User: A histidine lying between two cysteines marks the site on this thioredoxin family protein. I want to understand how a nanobody might bind there.

Target: MHNDSIYNDKICDESTYSTYIHQNGMHHNDIKVLRDHIILANPNLGTAENTDKWWLLGTSGCHLCDIAEQIIMQFQAVQPITYKNVDIADFDESLMMAFATTIPVILTPSKRLNYPFSVMDLQQLLT

Starting nanobody: EVQLVESGGGLVQPGGSLTLSCAASGFTVSTHLMAWYRQAPGKKRELVAGIITKGRTFYMDSVKGRFTISRDNAKNSVYLQMNSLRAEDTAVYYCATIYNNYYYYAGEPLLLWGQGTLVTVSS

Predicted starting complex, target first:
Amino acid sequence: MHNDSIYNDKICDESTYSTYIHQNGMHHNDIKVLRDHIILANPNLGTAENTDKWWLLGTSGCHLCDIAEQIIMQFQAVQPITYKNVDIADFDESLMMAFATTIPVILTPSKRLNYPFSVMDLQQLLT
Amino acid sequence: EVQLVESGGGLVQPGGSLTLSCAASGFTVSTHLMAWYRQAPGKKRELVAGIITKGRTFYMDSVKGRFTISRDNAKNSVYLQMNSLRAEDTAVYYCATIYNNYYYYAGEPLLLWGQGTLVTVSS
Repeated sequence: MHNDSIYNDKICDESTYSTYIHQNGMHHNDIKVLRDHIILANPNLGTAENTDKWWLLGTSGCHLCDIAEQIIMQFQAVQPITYKNVDIADFDESLMMAFATTIPVILTPSKRLNYPFSVMDLQQLLT
Repeated sequence: EVQLVESGGGLVQPGGSLTLSCAASGFTVSTHLMAWYRQAPGKKRELVAGIITKGRTFYMDSVKGRFTISRDNAKNSVYLQMNSLRAEDTAVYYCATIYNNYYYYAGEPLLLWGQGTLVTVSS
């Protein structure tokens, strides 16, 4: 509860934003519910090929989304993760209200990480 | 410097209309999510409407069908057309975006917004 903006802890311990449930406010079961909700709008994400990937939520022409993707590509040089770009333009209204002001966002099968993030933050998603 | 300036607020009767404007400087609105928030006295600031870079718009339930967000890339501006105004729409309205300079990567993302423009809906 203390000092408790998830981002406000960033200089000291904050690169772990997505790895601590209390700072993120997001439980593992909550991530699965969110991913299932997204599949309703983008059914291809529910296939075996895509369900284990990281999903990068963003949209085309988004400057911060381009930066986030470059960071993921740098991370891929050292870790064999796969990711899928997910365009939020296809989301229903409730998902747009929930996500649009936080993109770019990474959703793994169990974790959420909002931009900004570093390669070090991406490493923490694997733990 | 990076700045958002809202204008167009005022006093209007129920059922009336207003257009709010948001002029951006220091960045290009077409490459960023743009949104309108509002804050009524004694309440938390709430997301009203937004537009993403692809042009898809989204709205909170209570304003859907009455409010329209739009973007003019040539003027680097965002607008909120408000129709069929109700007393409960009375609030200070803020234009906002997520802005994070790569140089400040280790800090928090900032939700950048302007000083706001007051809309009062009163008979």

Model: That histidine is target H63, which meets the nanobody's first binding loop, CDR1. Numbering is sequential along each chain, not by an antibody scheme. All structures and binding effects here come from computation, not measurement.

User: Binder I52 in CDR2 rests on target T59, I88, A89 and M96, and I98 in CDR3 on target L64, T101 and T102. Is binding stronger or weaker with I52Y+I98V?

Model: Weaker, by prediction, so the start remains the running best. No reliable pose emerges. Tyrosine may crowd the isoleucine's niche, but neither mutation is isolated.

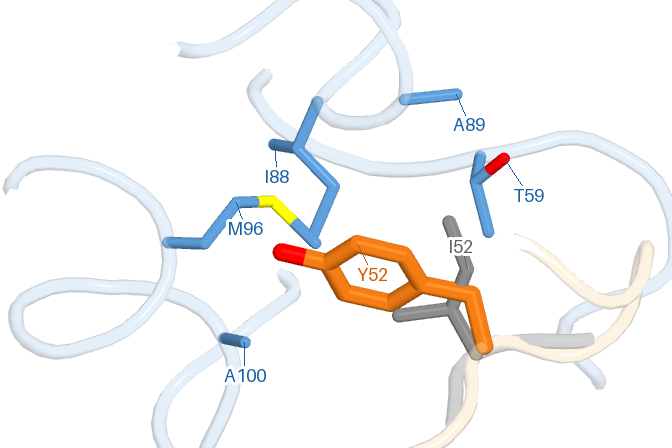
I52Y on the earlier pose near target I88, A89 and M96, with the old side chain gray, the new orange and target residues blue. Throughout, dashed lines are the polar contacts of just the one model drawn; the text counts only contacts that most of the models share.

User: Binder L111 in CDR3 has no steady target contact. Does L111I outperform the running best?

Model: No, predicted binding is on par, and leucine stays. The pose shifts, but isoleucine finds no lasting partner either.

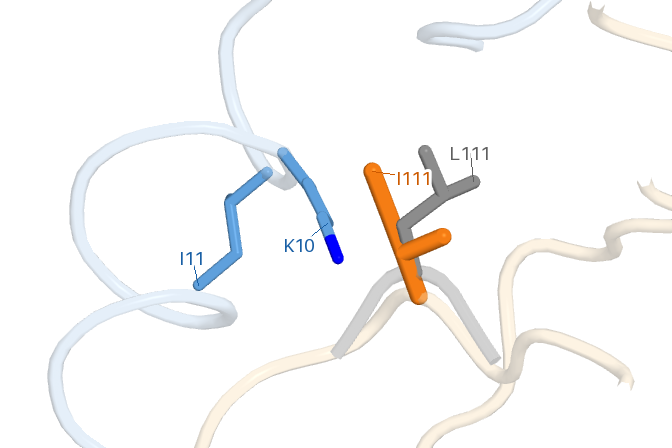
L111I on the new pose, with target K10 and I11.

User: Binder T57 in CDR2 also lacks a steady partner. T57N: keep or toss?

Model: Either, as modelled binding is unaffected; threonine stays. Asparagine grazes target E93. Binder P109 gains target Y115 while binder T31 loses its backbone hydrogen bond to target H63, among changes that may cancel.

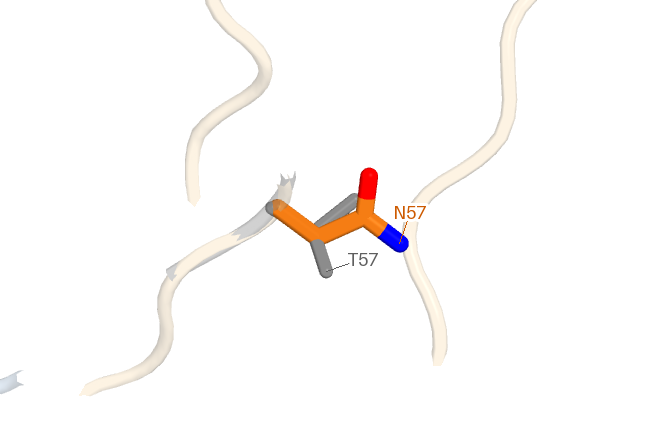
T57N on the new pose, with no target residue close enough to draw.

User: Binder F58 in CDR2 lies against target M96, M97 and A100, while A106 in CDR3 has no regular contact. Does F58R+A106E make the binder less effective?

Model: No, about equally effective in the prediction, and it is not adopted. The pose differs, with R58 against target L40 and E106 brushing target T101, so this does not show that arginine suits the methionine patch.

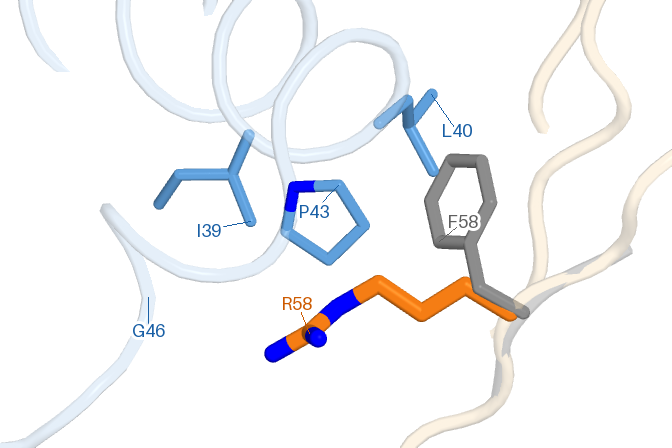
F58R on the new pose, with target I39, L40 and P43.

User: In CDR2, T53 hydrogen-bonds to the target's S60 backbone and touches G61 and C62, while binder K54 forms a salt bridge with target D87. Would T53Y+K54N raise or lower binding?

Model: Lower it, the predictions say, so both are dropped. There is no dependable pose. A bulky ring against the target loop or the lost charge could be responsible.

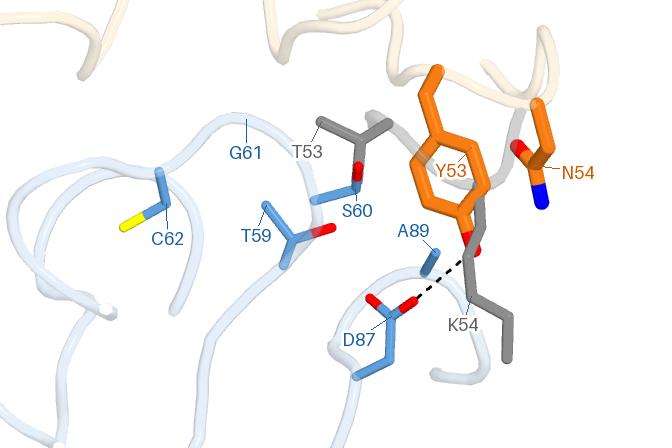
T53Y+K54N, with target S60, G61, C62 and D87.

User: K54Y alone replaces that partner of target D87. Stronger or weaker?

Model: Far weaker, as computed, so lysine stays. No convincing pose forms. Beside an aspartate, a flexible positive side chain plausibly fits better than a neutral ring.

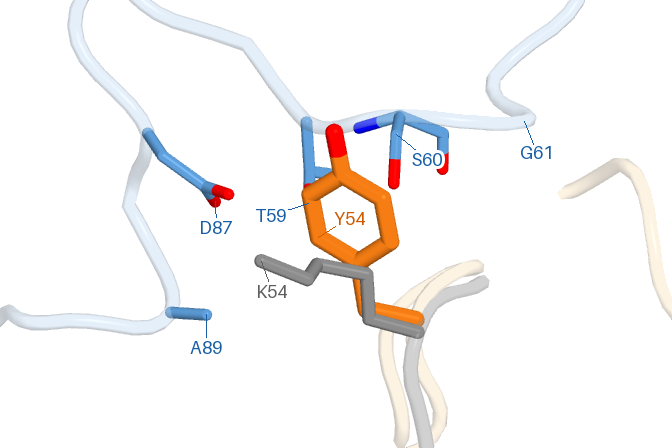
K54Y on the earlier pose, with target S60 and D87.

User: K54T+F58K+N100Y changes that lysine, the phenylalanine on the target methionines, and CDR3's N100, which touches target Y115. Does it outperform the running best?

Model: No, it is predicted to underperform and is discarded. The pose is uncertain. Losing the salt bridge or putting charge on a nonpolar patch could hurt, but the effects cannot be separated.

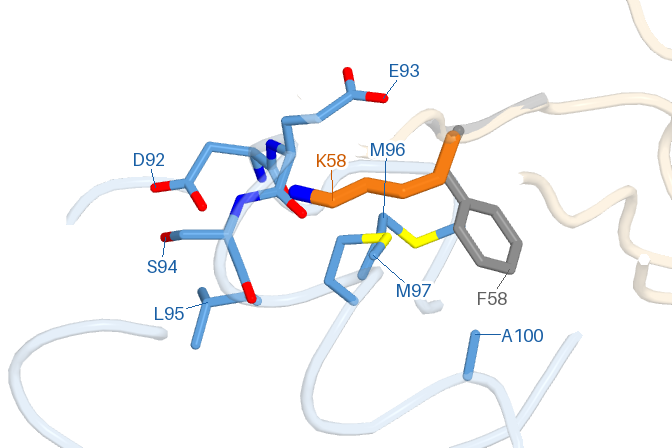
F58K on the earlier pose, with target E93, M96, M97 and A100.

User: Binder I98 contacts target L64, T101 and T102, while its neighbour Y99 holds nothing steadily. I98S+Y99R: keep or toss?

Model: Keep; predicted binding improves, making this the running best. S98 has no steady contact and R99 only skims target L64, but binder Y104 now meets target P116. The gain may come from the shifted pose.

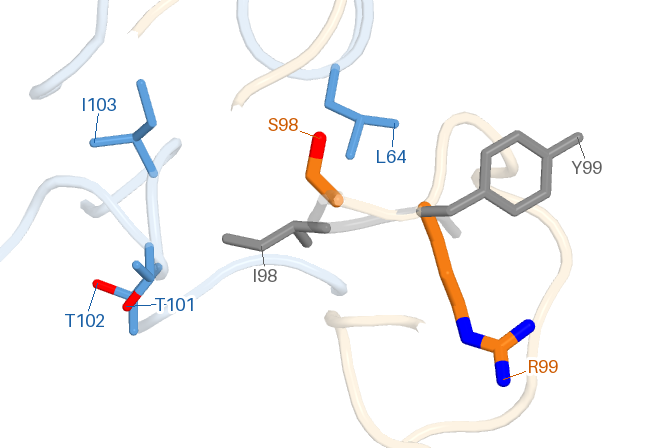
I98S+Y99R, with target L64, T101, T102 and I103.

User: In CDR3, N100 now grazes target H63 and L64, Y102 touches target I67, and Y104 target P116. Does N100P+Y102D+Y104D make the binder less effective?

Model: No, it is modelled as equally effective and is not retained. Proline brushes target L64, and neither aspartate finds a partner. Binder H32 gains contact with target H63, perhaps compensating.

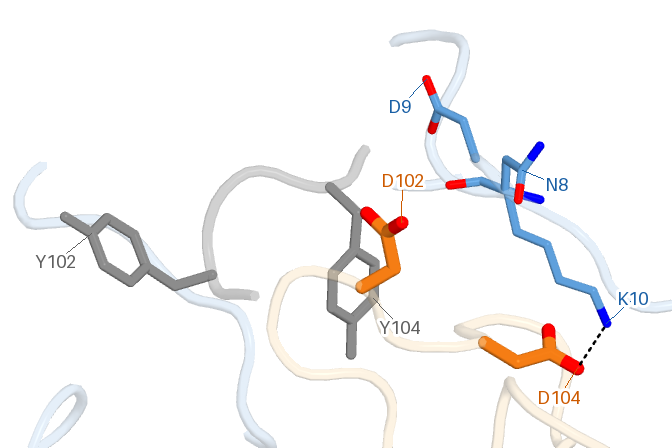
Y102D+Y104D on the new pose, with target N8, D9 and K10.

User: Binder E108 in CDR3 makes no lasting contact. Would E108L raise or lower binding?

Model: Neither is expected, so glutamate stays. Leucine is equally unengaged, which may explain it, although binder Y37 settles against target T101.

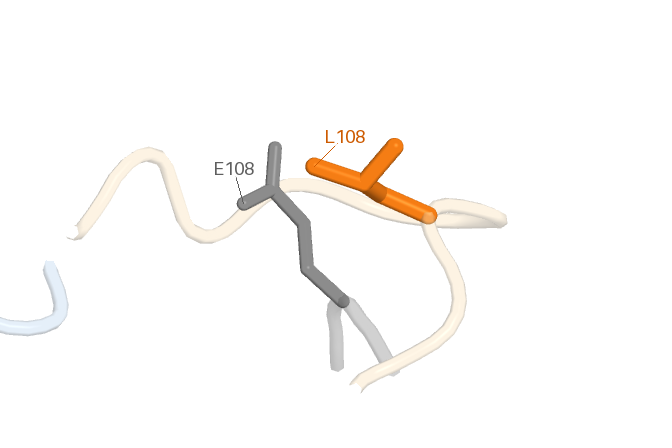
E108L on the new pose, with no target residue close enough to draw.

User: Binder L33 in CDR1 leans on target T101. Is L33I stronger or weaker?

Model: Stronger, by prediction, and it joins the running best. Isoleucine sits against target A100 and I103, so branching nearer the backbone may suit this nonpolar spot. As the pose shifts, binder H32 meets target H63, Y37 meets target T101, and K54 hydrogen-bonds to target S60, while binder I52 leaves target T59 and I88.

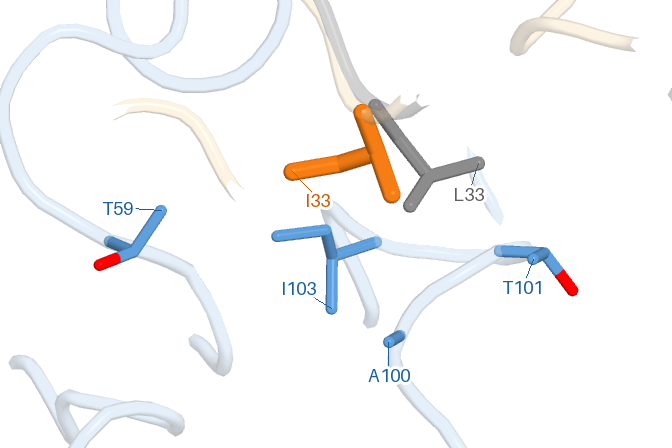
L33I on the new pose, with target A100, T101 and I103.

User: T31R+I33E+N100S changes that isoleucine, binder T31, whose backbone bonds to target H63, and binder N100, which grazes target L64. Does it outperform the running best?

Model: No, computed binding is far worse, and it is dropped. No trustworthy pose remains. Burying glutamate against target A100 and I103 is a plausible cost, though the other mutations may contribute.

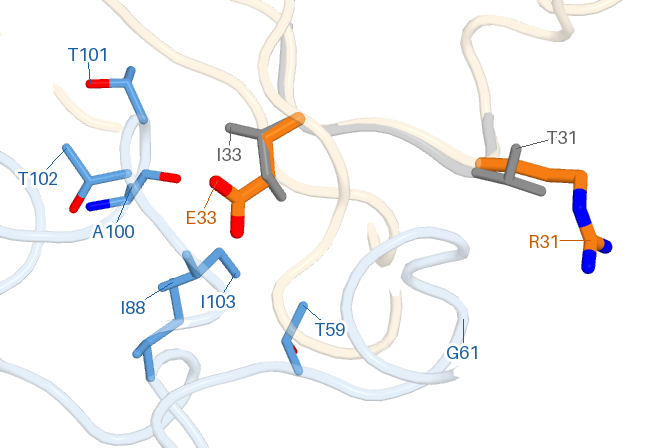
T31R+I33E on the earlier pose, with target G61, A100 and I103.

User: Binder A35 in CDR1 only just reaches target T101. A35L: keep or toss?

Model: Toss; predicted binding worsens sharply. Leucine presses on target T101, while binder Y37 loses its hydrogen bond and packing there, and binder I33 loses target A100. The larger side chain seems to displace useful neighbours.

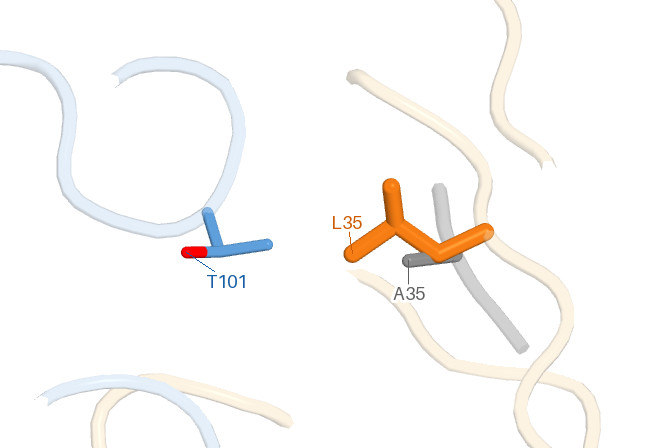
A35L, with target T101.

User: In CDR3, N100 brushes target L64, A106 has no steady partner, and L110 rests on target N114. Does N100A+A106P+L110N make the binder less effective?

Model: No, more effective as modelled, and it becomes the running best. Binder A100 skims target L64 and Y115, P106 stays unengaged, and N110 meets target P116. Binder Y102 also reaches P116 and hydrogen-bonds to target D121. The loop may sit better, but no single mutation can take the credit.

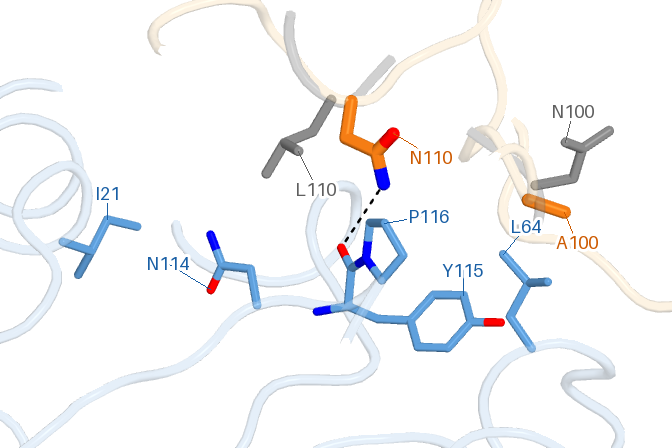
N100A+L110N, with target L64, N114, Y115 and P116.

User: Binder Y102 now lies on target P116 and F117 and bonds to D121. Would Y102S raise or lower binding?

Model: Neither; binding is expected to stay about level, and tyrosine remains. Serine loses those contacts, suggesting that they are dispensable.

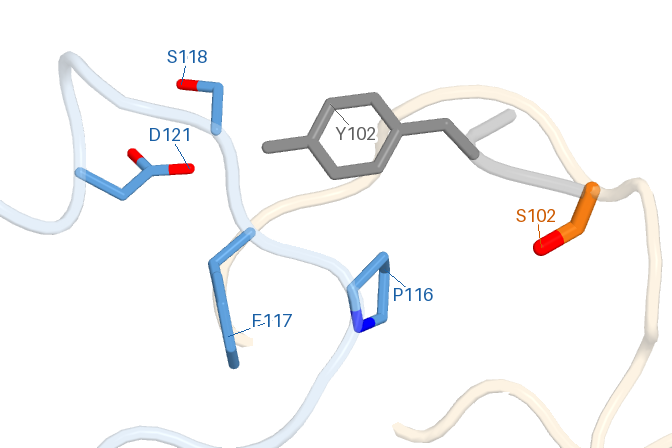
Y102S, with target P116, F117, S118 and D121.

User: Binder H32 in CDR1 sits against target H63. Is H32V stronger or weaker?

Model: Weaker, in the prediction, so histidine stays. The pose shifts and valine makes no steady contact, probably because it lacks the ring's reach.

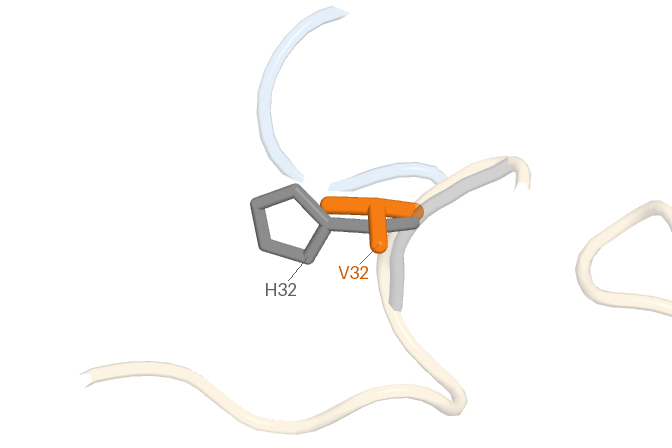
H32V on the new pose, with no target residue close enough to draw.

User: Binder T53 still bonds to the target's S60 backbone and touches G61 and C62. Does T53S outperform the running best?

Model: No, it is computed to underperform, so threonine stays. Serine preserves the hydrogen bond and the G61 contact but loses C62. Despite contacts gained elsewhere, threonine's methyl group appears to matter.

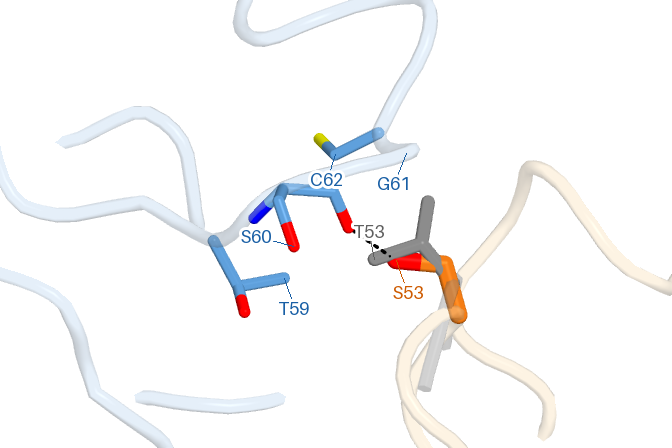
T53S, with target T59, S60, G61 and C62.

User: Which design is best overall, and what does this target want?

Model: The best carries L33I+I98S+Y99R+N100A+A106P+L110N. It is predicted to bind far better than the start, with a confidently modelled interface.

Final nanobody: EVQLVESGGGLVQPGGSLTLSCAASGFTVSTHIMAWYRQAPGKKRELVAGIITKGRTFYMDSVKGRFTISRDNAKNSVYLQMNSLRAEDTAVYYCATSRANYYYYPGEPNLLWGQGTLVTVSS

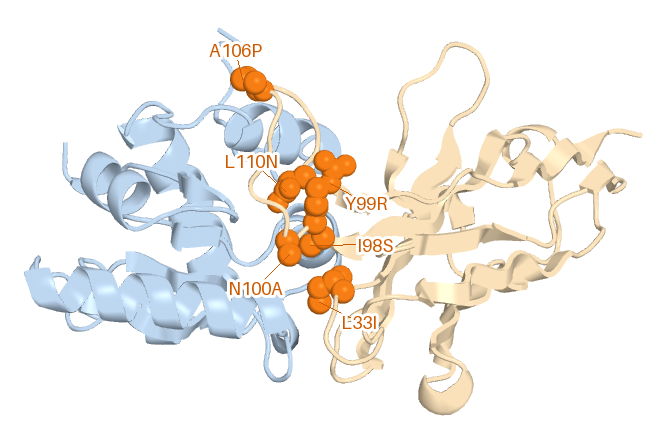
The final complex, with the target pale blue, the binder pale orange and side chains that differ from the start as orange spheres.

Around target S60 to H63, the predictions favor histidine at binder position 32 and threonine at 53, alongside a backbone hydrogen bond from 31. They favor isoleucine at 33 against target A100 and I103, and a small residue at 35 that leaves binder Y37 room to reach target T101.

Nonpolar binder residues L47, I52 and F58 cover target M96 and M97. Around them, binder R56 bonds to the target backbone at A89 and F91, and binder Y59 and K64 engage target E93. Lysine is favored at 54, although its initial salt bridge is absent from the final model.

CDR3 appears more tolerant. Its S98 ends up bonded to the target's T101 backbone, and Y102 and N110 rest on target P116, but its gains come from grouped mutations. The predictions argue against bulk at 35, tyrosine at 54, and trimming 32 or 53, and less certainly against charge at 33 or large rings at 52 and 53.